The binder covered a patch of strands, a few helical turns and the neighbouring loops on a glyoxalase/fosfomycin resistance/dioxygenase domain-containing protein from Bacillaceae. Aromatic and aliphatic side chains lined the strands, while the loops mixed these with polar groups.

Target sequence: MNILKVYTPVFIRNNQLEESIAFYEQLLGERSDLRFSYHEAGMEIATVSSILLVAGPEGSIAPVKEMKLALLVDSLNEWKEELVKKGATILSEPQEVPTGYNMFVRHPDGSLVEYIEWVNEKVAAINLIRDE

The starting design was a largely helical, 82-residue minibinder: SEERLRRRDRRLDEYAERFLRYLEDQPELRALLLEKIREAERIEDLEERVRFKMDAYGGIQAAAGSTEARLRLYFKYMPGPF

Computed backbone of the complex, before any changes:
Amino acid sequence: MNILKVYTPVFIRNNQLEESIAFYEQLLGERSDLRFSYHEAGMEIATVSSILLVAGPEGSIAPVKEMKLALLVDSLNEWKEELVKKGATILSEPQEVPTGYNMFVRHPDGSLVEYIEWVNEKVAAINLIRDE
Amino acid sequence: SEERLRRRDRRLDEYAERFLRYLEDQPELRALLLEKIREAERIEDLEERVRFKMDAYGGIQAAAGSTEARLRLYFKYMPGPF
Repeated sequence: MNILKVYTPVFIRNNQLEESIAFYEQLLGERSDLRFSYHEAGMEIATVSSILLVAGPEGSIAPVKEMKLALLVDSLNEWKEELVKKGATILSEPQEVPTGYNMFVRHPDGSLVEYIEWVNEKVAAINLIRDE
Repeated sequence: SEERLRRRDRRLDEYAERFLRYLEDQPELRALLLEKIREAERIEDLEERVRFKMDAYGGIQAAAGSTEARLRLYFKYMPGPF
């Protein structure tokens, strides 16, 4: 079981998303590689390198603004078992999200962390129908 | 899809009902949540109603503070941003 990528979440309002994508693309020298709308949450999501931009209404993002990290992993079920052994608290069971599945974990140091497992077909579909 | 939005709408109702029980020690926030529930009932458009509920209930959750029990309840119904 592996950590495939570490994301740093950045929470913004929906009307800041285009400017923020452009800013991080220029700053980091990389193009945004994933972008989609999460309509059920009123959120828009984009990644630039290791930056995870989460745009949404203030109330929609407020409960998760304390999130320290988002970790892309190979298997949520394997990581869930290991994290419990290491003294972490599983705050949610794996649930479906637009990219695949996620769960929220409280690390032993008190950090709120999102663990994400992508489903390749879902991510590929997002990139094929992405709005600009 | 419309099916996913309808499911989300119903799950937000379930969340709000249970969340009221967690706010008995914070009557002002509980009253605010009841007001937002009634306000949401007057929104006819499904997508607008879902977005309103997500915003309103999330704001009240954050204002109430994040005990482990409240976070477990929130994440049971709200899968998160990514």

All structures and binding effects here were a model's predictions, and none was measured. Each round tested a swap on the incumbent, the best design up to that point.

The first round tried Tyr74Ile in the binder's fourth helix, where the tyrosine rested on the target's Pro63. The variant was predicted to be strongly affinity-lowering. Isoleucine still met Pro63 and binder Asp55 gained a hydrogen bond, but binder Pro79 lost its backbone bond to the target's Asn102. A flat ring probably suited the proline better than a short, branched side chain.

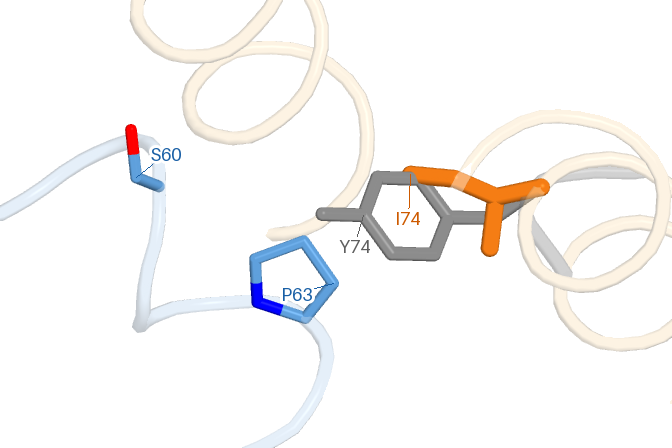
Tyr74Ile beside the target's Ser60 and Pro63, with the old side chain gray, the new one orange and target residues blue. The close-ups each come from a single predicted structure, whose polar contacts are dashed; the text goes by what most predictions agree on, which may be fewer bonds.

Gln61Val changed a third-helix residue that also lay against the target's Pro63. The modelled swap left the binder less able to bind. Valine kept that contact, but binder Phe75 lost the target's Leu112, and binder Phe82 lost Tyr7 and changed hydrogen-bond partners. Valine's branching, awkward in a helix, may have shifted how the binder sat.

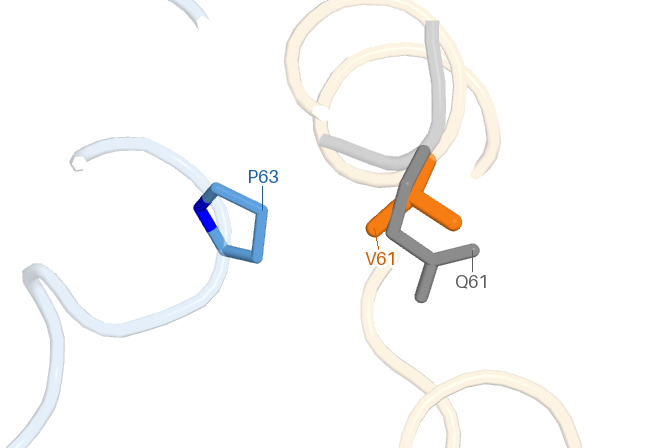
Gln61Val with the target's Pro63.

Asp55Glu lengthened a third-helix side chain that touched the target's Pro57 and hydrogen-bonded to the backbone of its Gly59. This variant was expected to bind less avidly than the incumbent. Glutamate touched both residues but made no such bond, suggesting that the extra carbon carried the carboxylate past its partner.

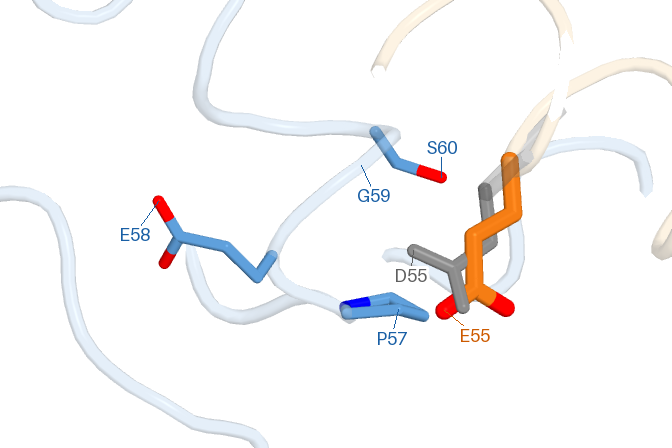
Asp55Glu with the target's Pro57, Glu58, Gly59 and Ser60.

Arg51Ser, a turn earlier, replaced an arginine that hydrogen-bonded to the target's His39 and lay on its Gly42. In the computed complex, the change was roughly affinity-neutral. Serine made no lasting contact, while small gains and losses appeared elsewhere. The arginine's contacts seemed dispensable.

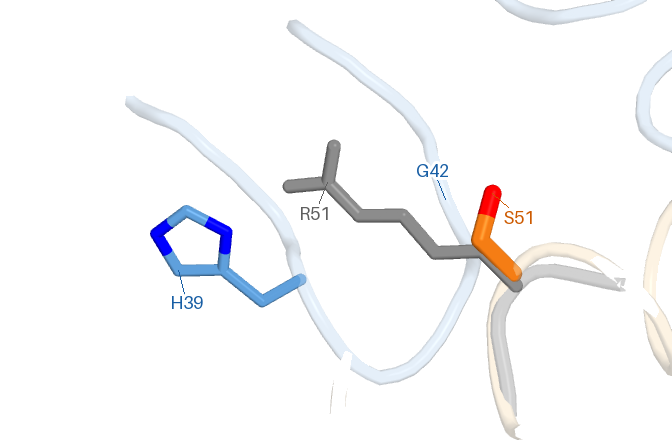
Arg51Ser with the target's His39 and Gly42.

Glu47Arg reversed the charge of the binder's other hydrogen-bond partner for the target's His39, also in the third helix. Bearing this swap, the binder had about the same predicted binding strength. Arginine found no stable partner, so the original bond had probably been worth little.

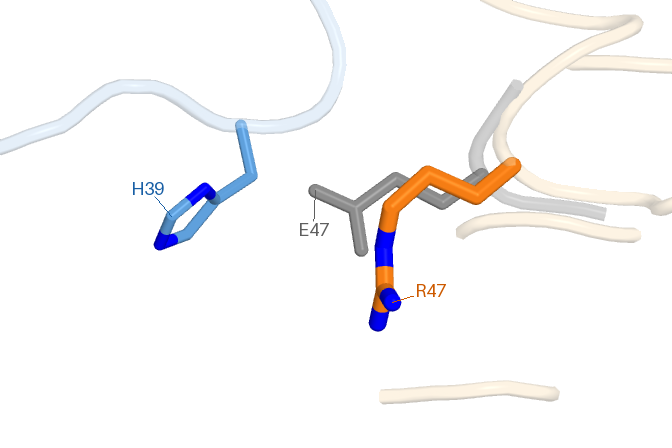
Glu47Arg with the target's His39.

Met54Ala trimmed a third-helix methionine that leaned on the target's Ala41. The model classed the variant as affinity-enhancing, and it became the incumbent. Alanine still reached Ala41, while Pro81 in the binder's tail left the target's Val54 for Tyr38, Met43 and Ile45. Although the tail also lost contacts with the target's Val97 and Thr99, removing bulk may have let it settle more comfortably.

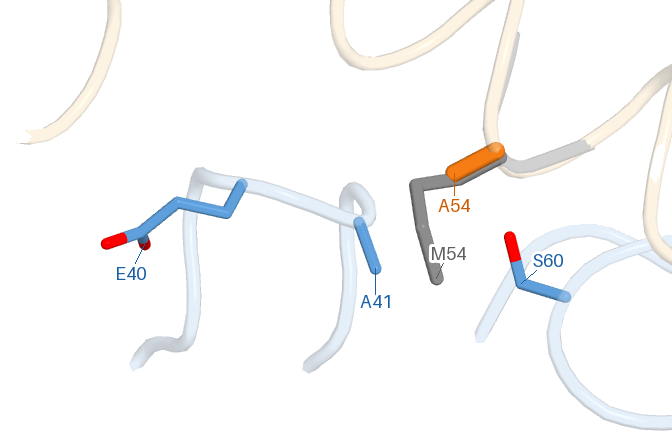
Met54Ala with the target's Glu40, Ala41 and Ser60.

Glu47Asp shortened the binder's glutamate, which by then only grazed the target's His39. The swap was predicted to leave the binder about as able to bind as before. Aspartate made the same marginal contact. Together with the arginine result, this suggested that neither length nor charge mattered much here.

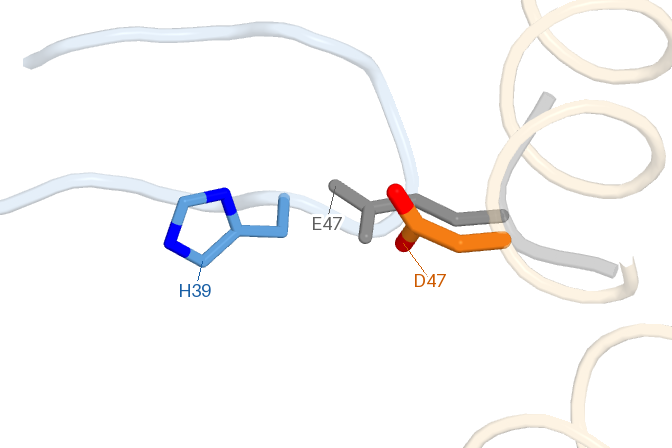
Glu47Asp with the target's His39.

Arg72Met altered a fourth-helix arginine that lay along the target's Leu91 and hydrogen-bonded to the backbone of Ile90. The variant was expected to bind less avidly than the incumbent. Methionine preserved the Leu91 contact but had no donor for the backbone carbonyl, and that missing bond was the likely cost.

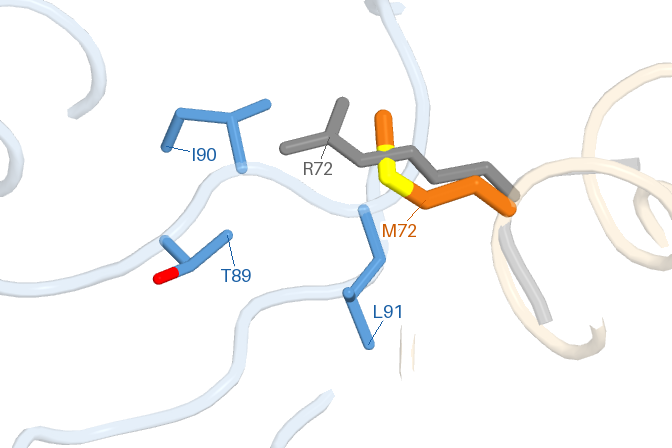
Arg72Met with the target's Thr89, Ile90 and Leu91.

Arg4Lys came next, in the first helix, where the arginine lay against the target's Glu40 and formed a salt bridge with it. For the modelled complex, this was an affinity-reducing change. Lysine scarcely reached Glu40, and binder Ala54 came away from the target's Ala41. Positive charge alone was apparently insufficient without arginine's reach and broad guanidinium group.

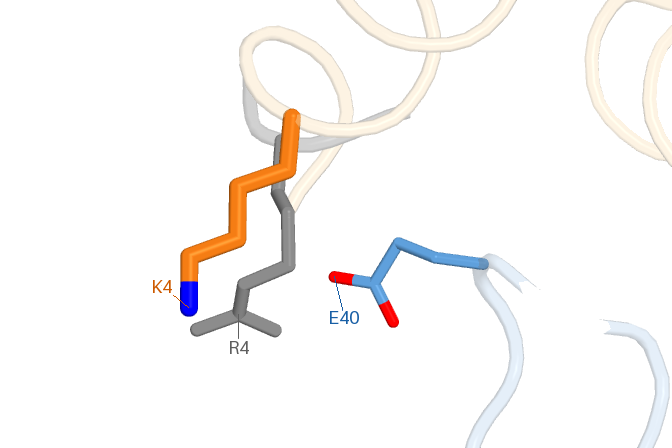
Arg4Lys with the target's Glu40.

Gly58Leu added a side chain to the third helix at a spot that just brushed the target's Gly59 and Pro63. With it, the binder was predicted to bind far less strongly. The model could not place the variant reliably, so there were no contacts to interpret. Plausibly, the helix ran too close to the target to leave room for leucine.

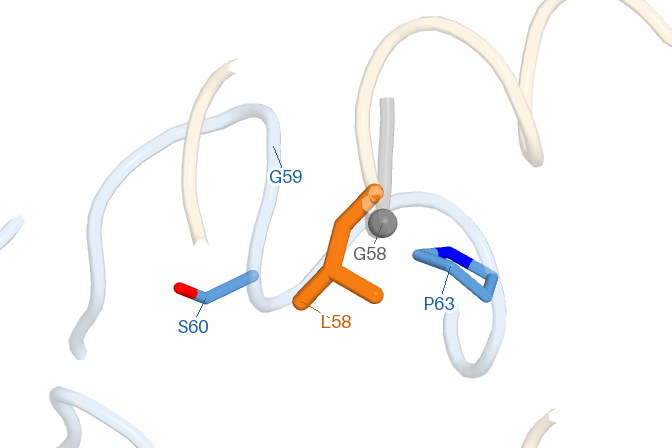
Gly58Leu with the target's Gly59, Ser60 and Pro63.

Pro79Ile changed a tail proline that rested on the target's Gln95 and bonded through its backbone to Asn102. The prediction marked it as strongly affinity-lowering. Isoleucine lost both contacts and only skimmed the target's Tyr38, which binder Pro81 no longer met. New hydrogen bonds elsewhere did not compensate. Proline's rigid ring had probably held the tail in a shape that fitted.

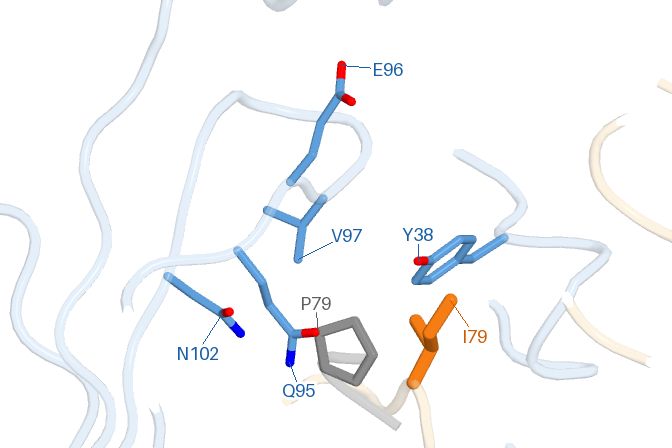
Pro79Ile with the target's Tyr38, Gln95, Glu96, Val97 and Asn102.

Gly80Phe put a ring on the next tail residue, which had made only glancing contact with the target's Tyr38, Val97 and Pro98. The computed result was a binder better able to bind, and it took over as incumbent. Phenylalanine nestled among the target's Met43, Val54, Val64, Met67, Phe104 and Glu114, and its backbone bonded to Asn102 in place of binder Pro79. Filling this mostly nonpolar hollow likely outweighed the tail's lost contacts with the target's Gln95 and Thr99.

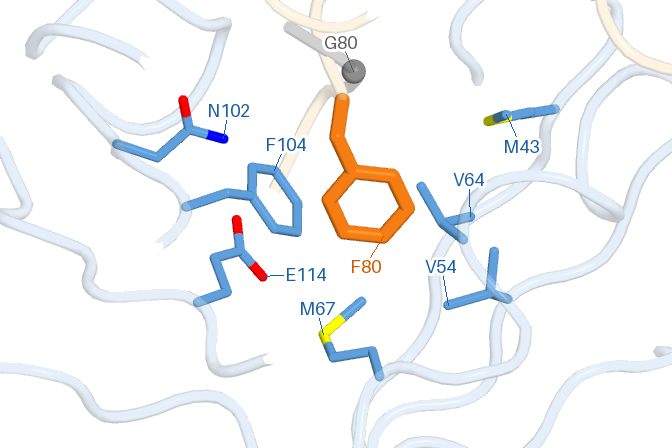
Gly80Phe with the target's Met43, Val54, Val64, Met67, Asn102, Phe104 and Glu114.

Asp55Asn removed the charge from the binder residue that touched the target's Pro57 and bonded to its Gly59 backbone. The variant was expected to bind about as well as the incumbent. Asparagine kept both interactions and also bonded to the backbone of the target's Ser60. Set beside the glutamate result, this implied that length counted for more than charge.

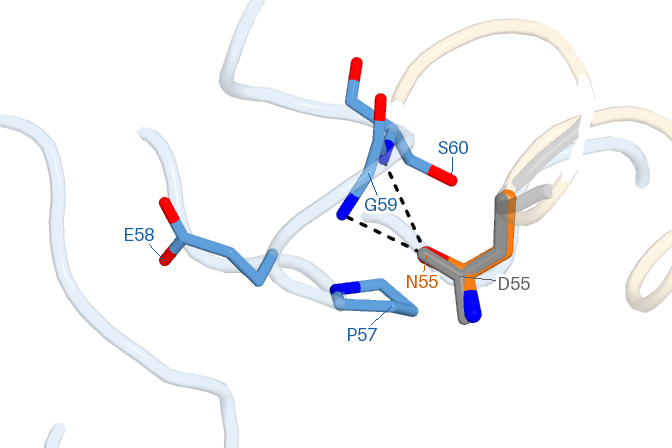
Asp55Asn with the target's Pro57, Glu58, Gly59 and Ser60.

Lys76Gln neutralized a fourth-helix lysine that was only just in reach of the target's Gln95. In the predicted complex, the swap was essentially affinity-neutral. The new glutamine had no consistent partner, as might be expected of a position on the fringe of the interface.

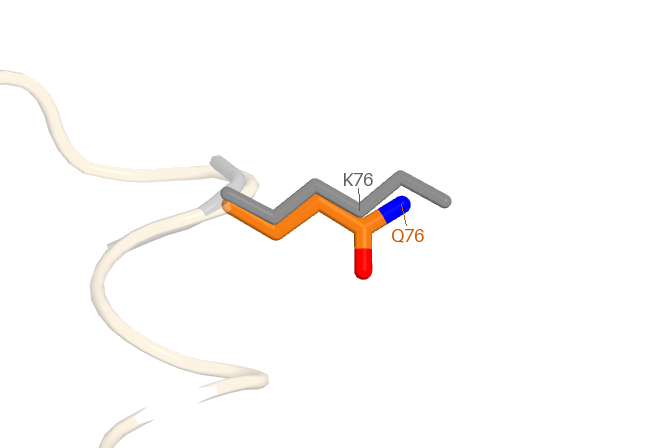
Lys76Gln, with no target residue near enough to be drawn.

Ala62Gly removed a third-helix methyl group that touched the target's own Ala62. Bearing the glycine, the binder was computed to bind with little change in strength. Only faint contact with the target's Ala62 and Pro63 remained, so the methyl had presumably contributed little.

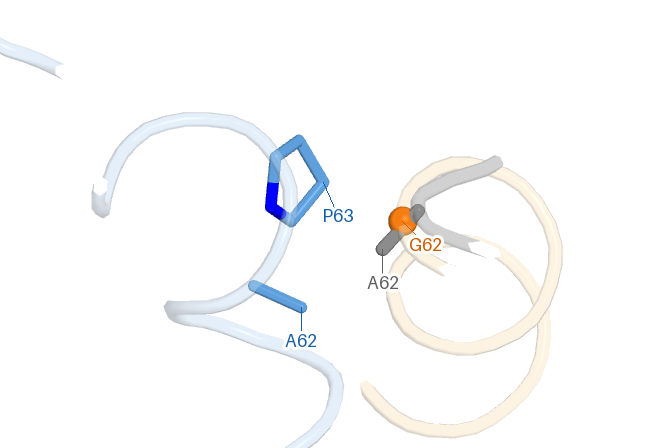
Binder Ala62Gly with the target's Ala62 and Pro63.

Ala62Arg replaced that same alanine, still facing the target's Ala62, with a long, charged residue. The model classed this variant as affinity-lowering. Arginine maintained the contact but brought its positive charge close to the target's Lys65. Repulsion was a likely cause, consistent with the tolerance for uncharged glycine.

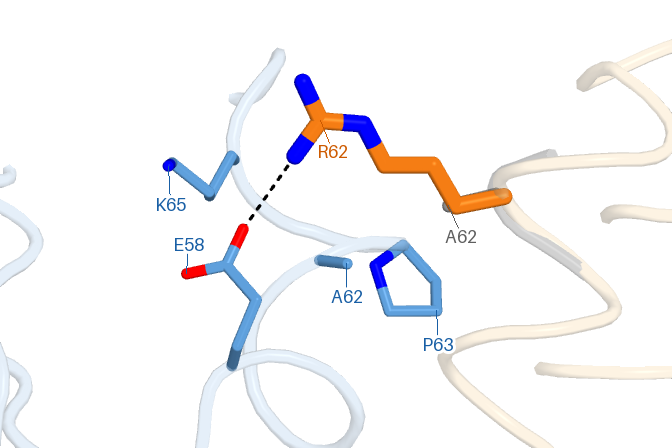
Binder Ala62Arg with the target's Glu58, Ala62, Pro63 and Lys65.

Leu5Phe enlarged a first-helix residue that sat against the target's Glu40. The swap was predicted to leave the binder better able to bind, and it was carried forward. The ring covered the target's His39 as well as Glu40, and this broader cover probably explained the gain. Binder Arg51 also settled against His39, but it had done so in several neutral variants too.

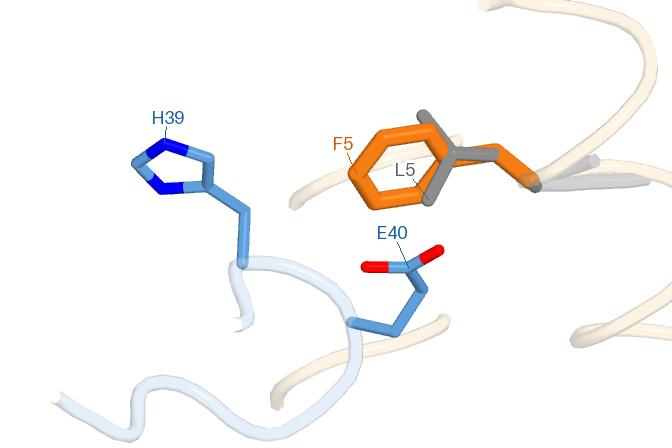
Leu5Phe with the target's His39 and Glu40.

Arg51Pro put proline into the third helix in place of the arginine lying on the target's His39. This variant was expected to bind less avidly than the incumbent. Proline only grazed the target's loop from His39 to Gly42, and binder Ser66 lost a hydrogen bond to the target's Glu66. Since serine had been tolerated earlier, distortion of the helix was a likelier cause than the loss of arginine.

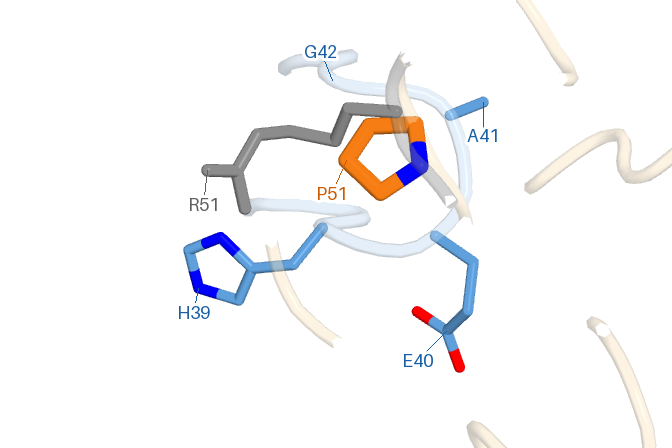
Arg51Pro with the target's His39, Glu40, Ala41 and Gly42.

The best design overall carried Leu5Phe/Met54Ala/Gly80Phe. It was predicted to bind far better than the starting design, with a confidently modelled interface.

Final sequence: SEERFRRRDRRLDEYAERFLRYLEDQPELRALLLEKIREAERIEDLEERVRFKADAYGGIQAAAGSTEARLRLYFKYMPFPF

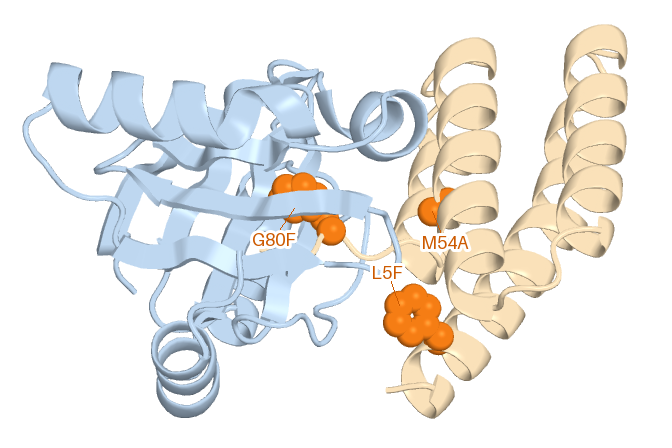
The whole final complex, with the target pale blue, the binder pale orange and the side chains that differ from the start as orange spheres.

Against this target, the predictions favored a binder that laid aromatic rings into the nonpolar face of the strands. Binder Phe80 filled the hollow around the target's Met43, Val64 and Phe104. Binder Phe75, beside the target's Leu91 and Leu112, and Phe82, among its Tyr7, Phe36 and Trp118, were also extensively packed, though neither was swapped. The tail did better with proline at position 79, and the target's Pro63 was better served by binder Tyr74 and Gln61 than by short, branched replacements.

Around that core, the predictions favored arginine at binder position 4 for the target's Glu40, an aromatic ring at 5 over its His39, and arginine at 72 for its Ile90 backbone. The third helix did best with alanine at 54, glycine at 58, and a short hydrogen-bonding residue, aspartate or asparagine, at 55. Binder positions 47 and 76 accepted the polar replacements tried, and 51 accepted serine. The changes to avoid were bulk at 58, extra length at 55, proline at 51, and a long, positive side chain at 62 near the target's Lys65.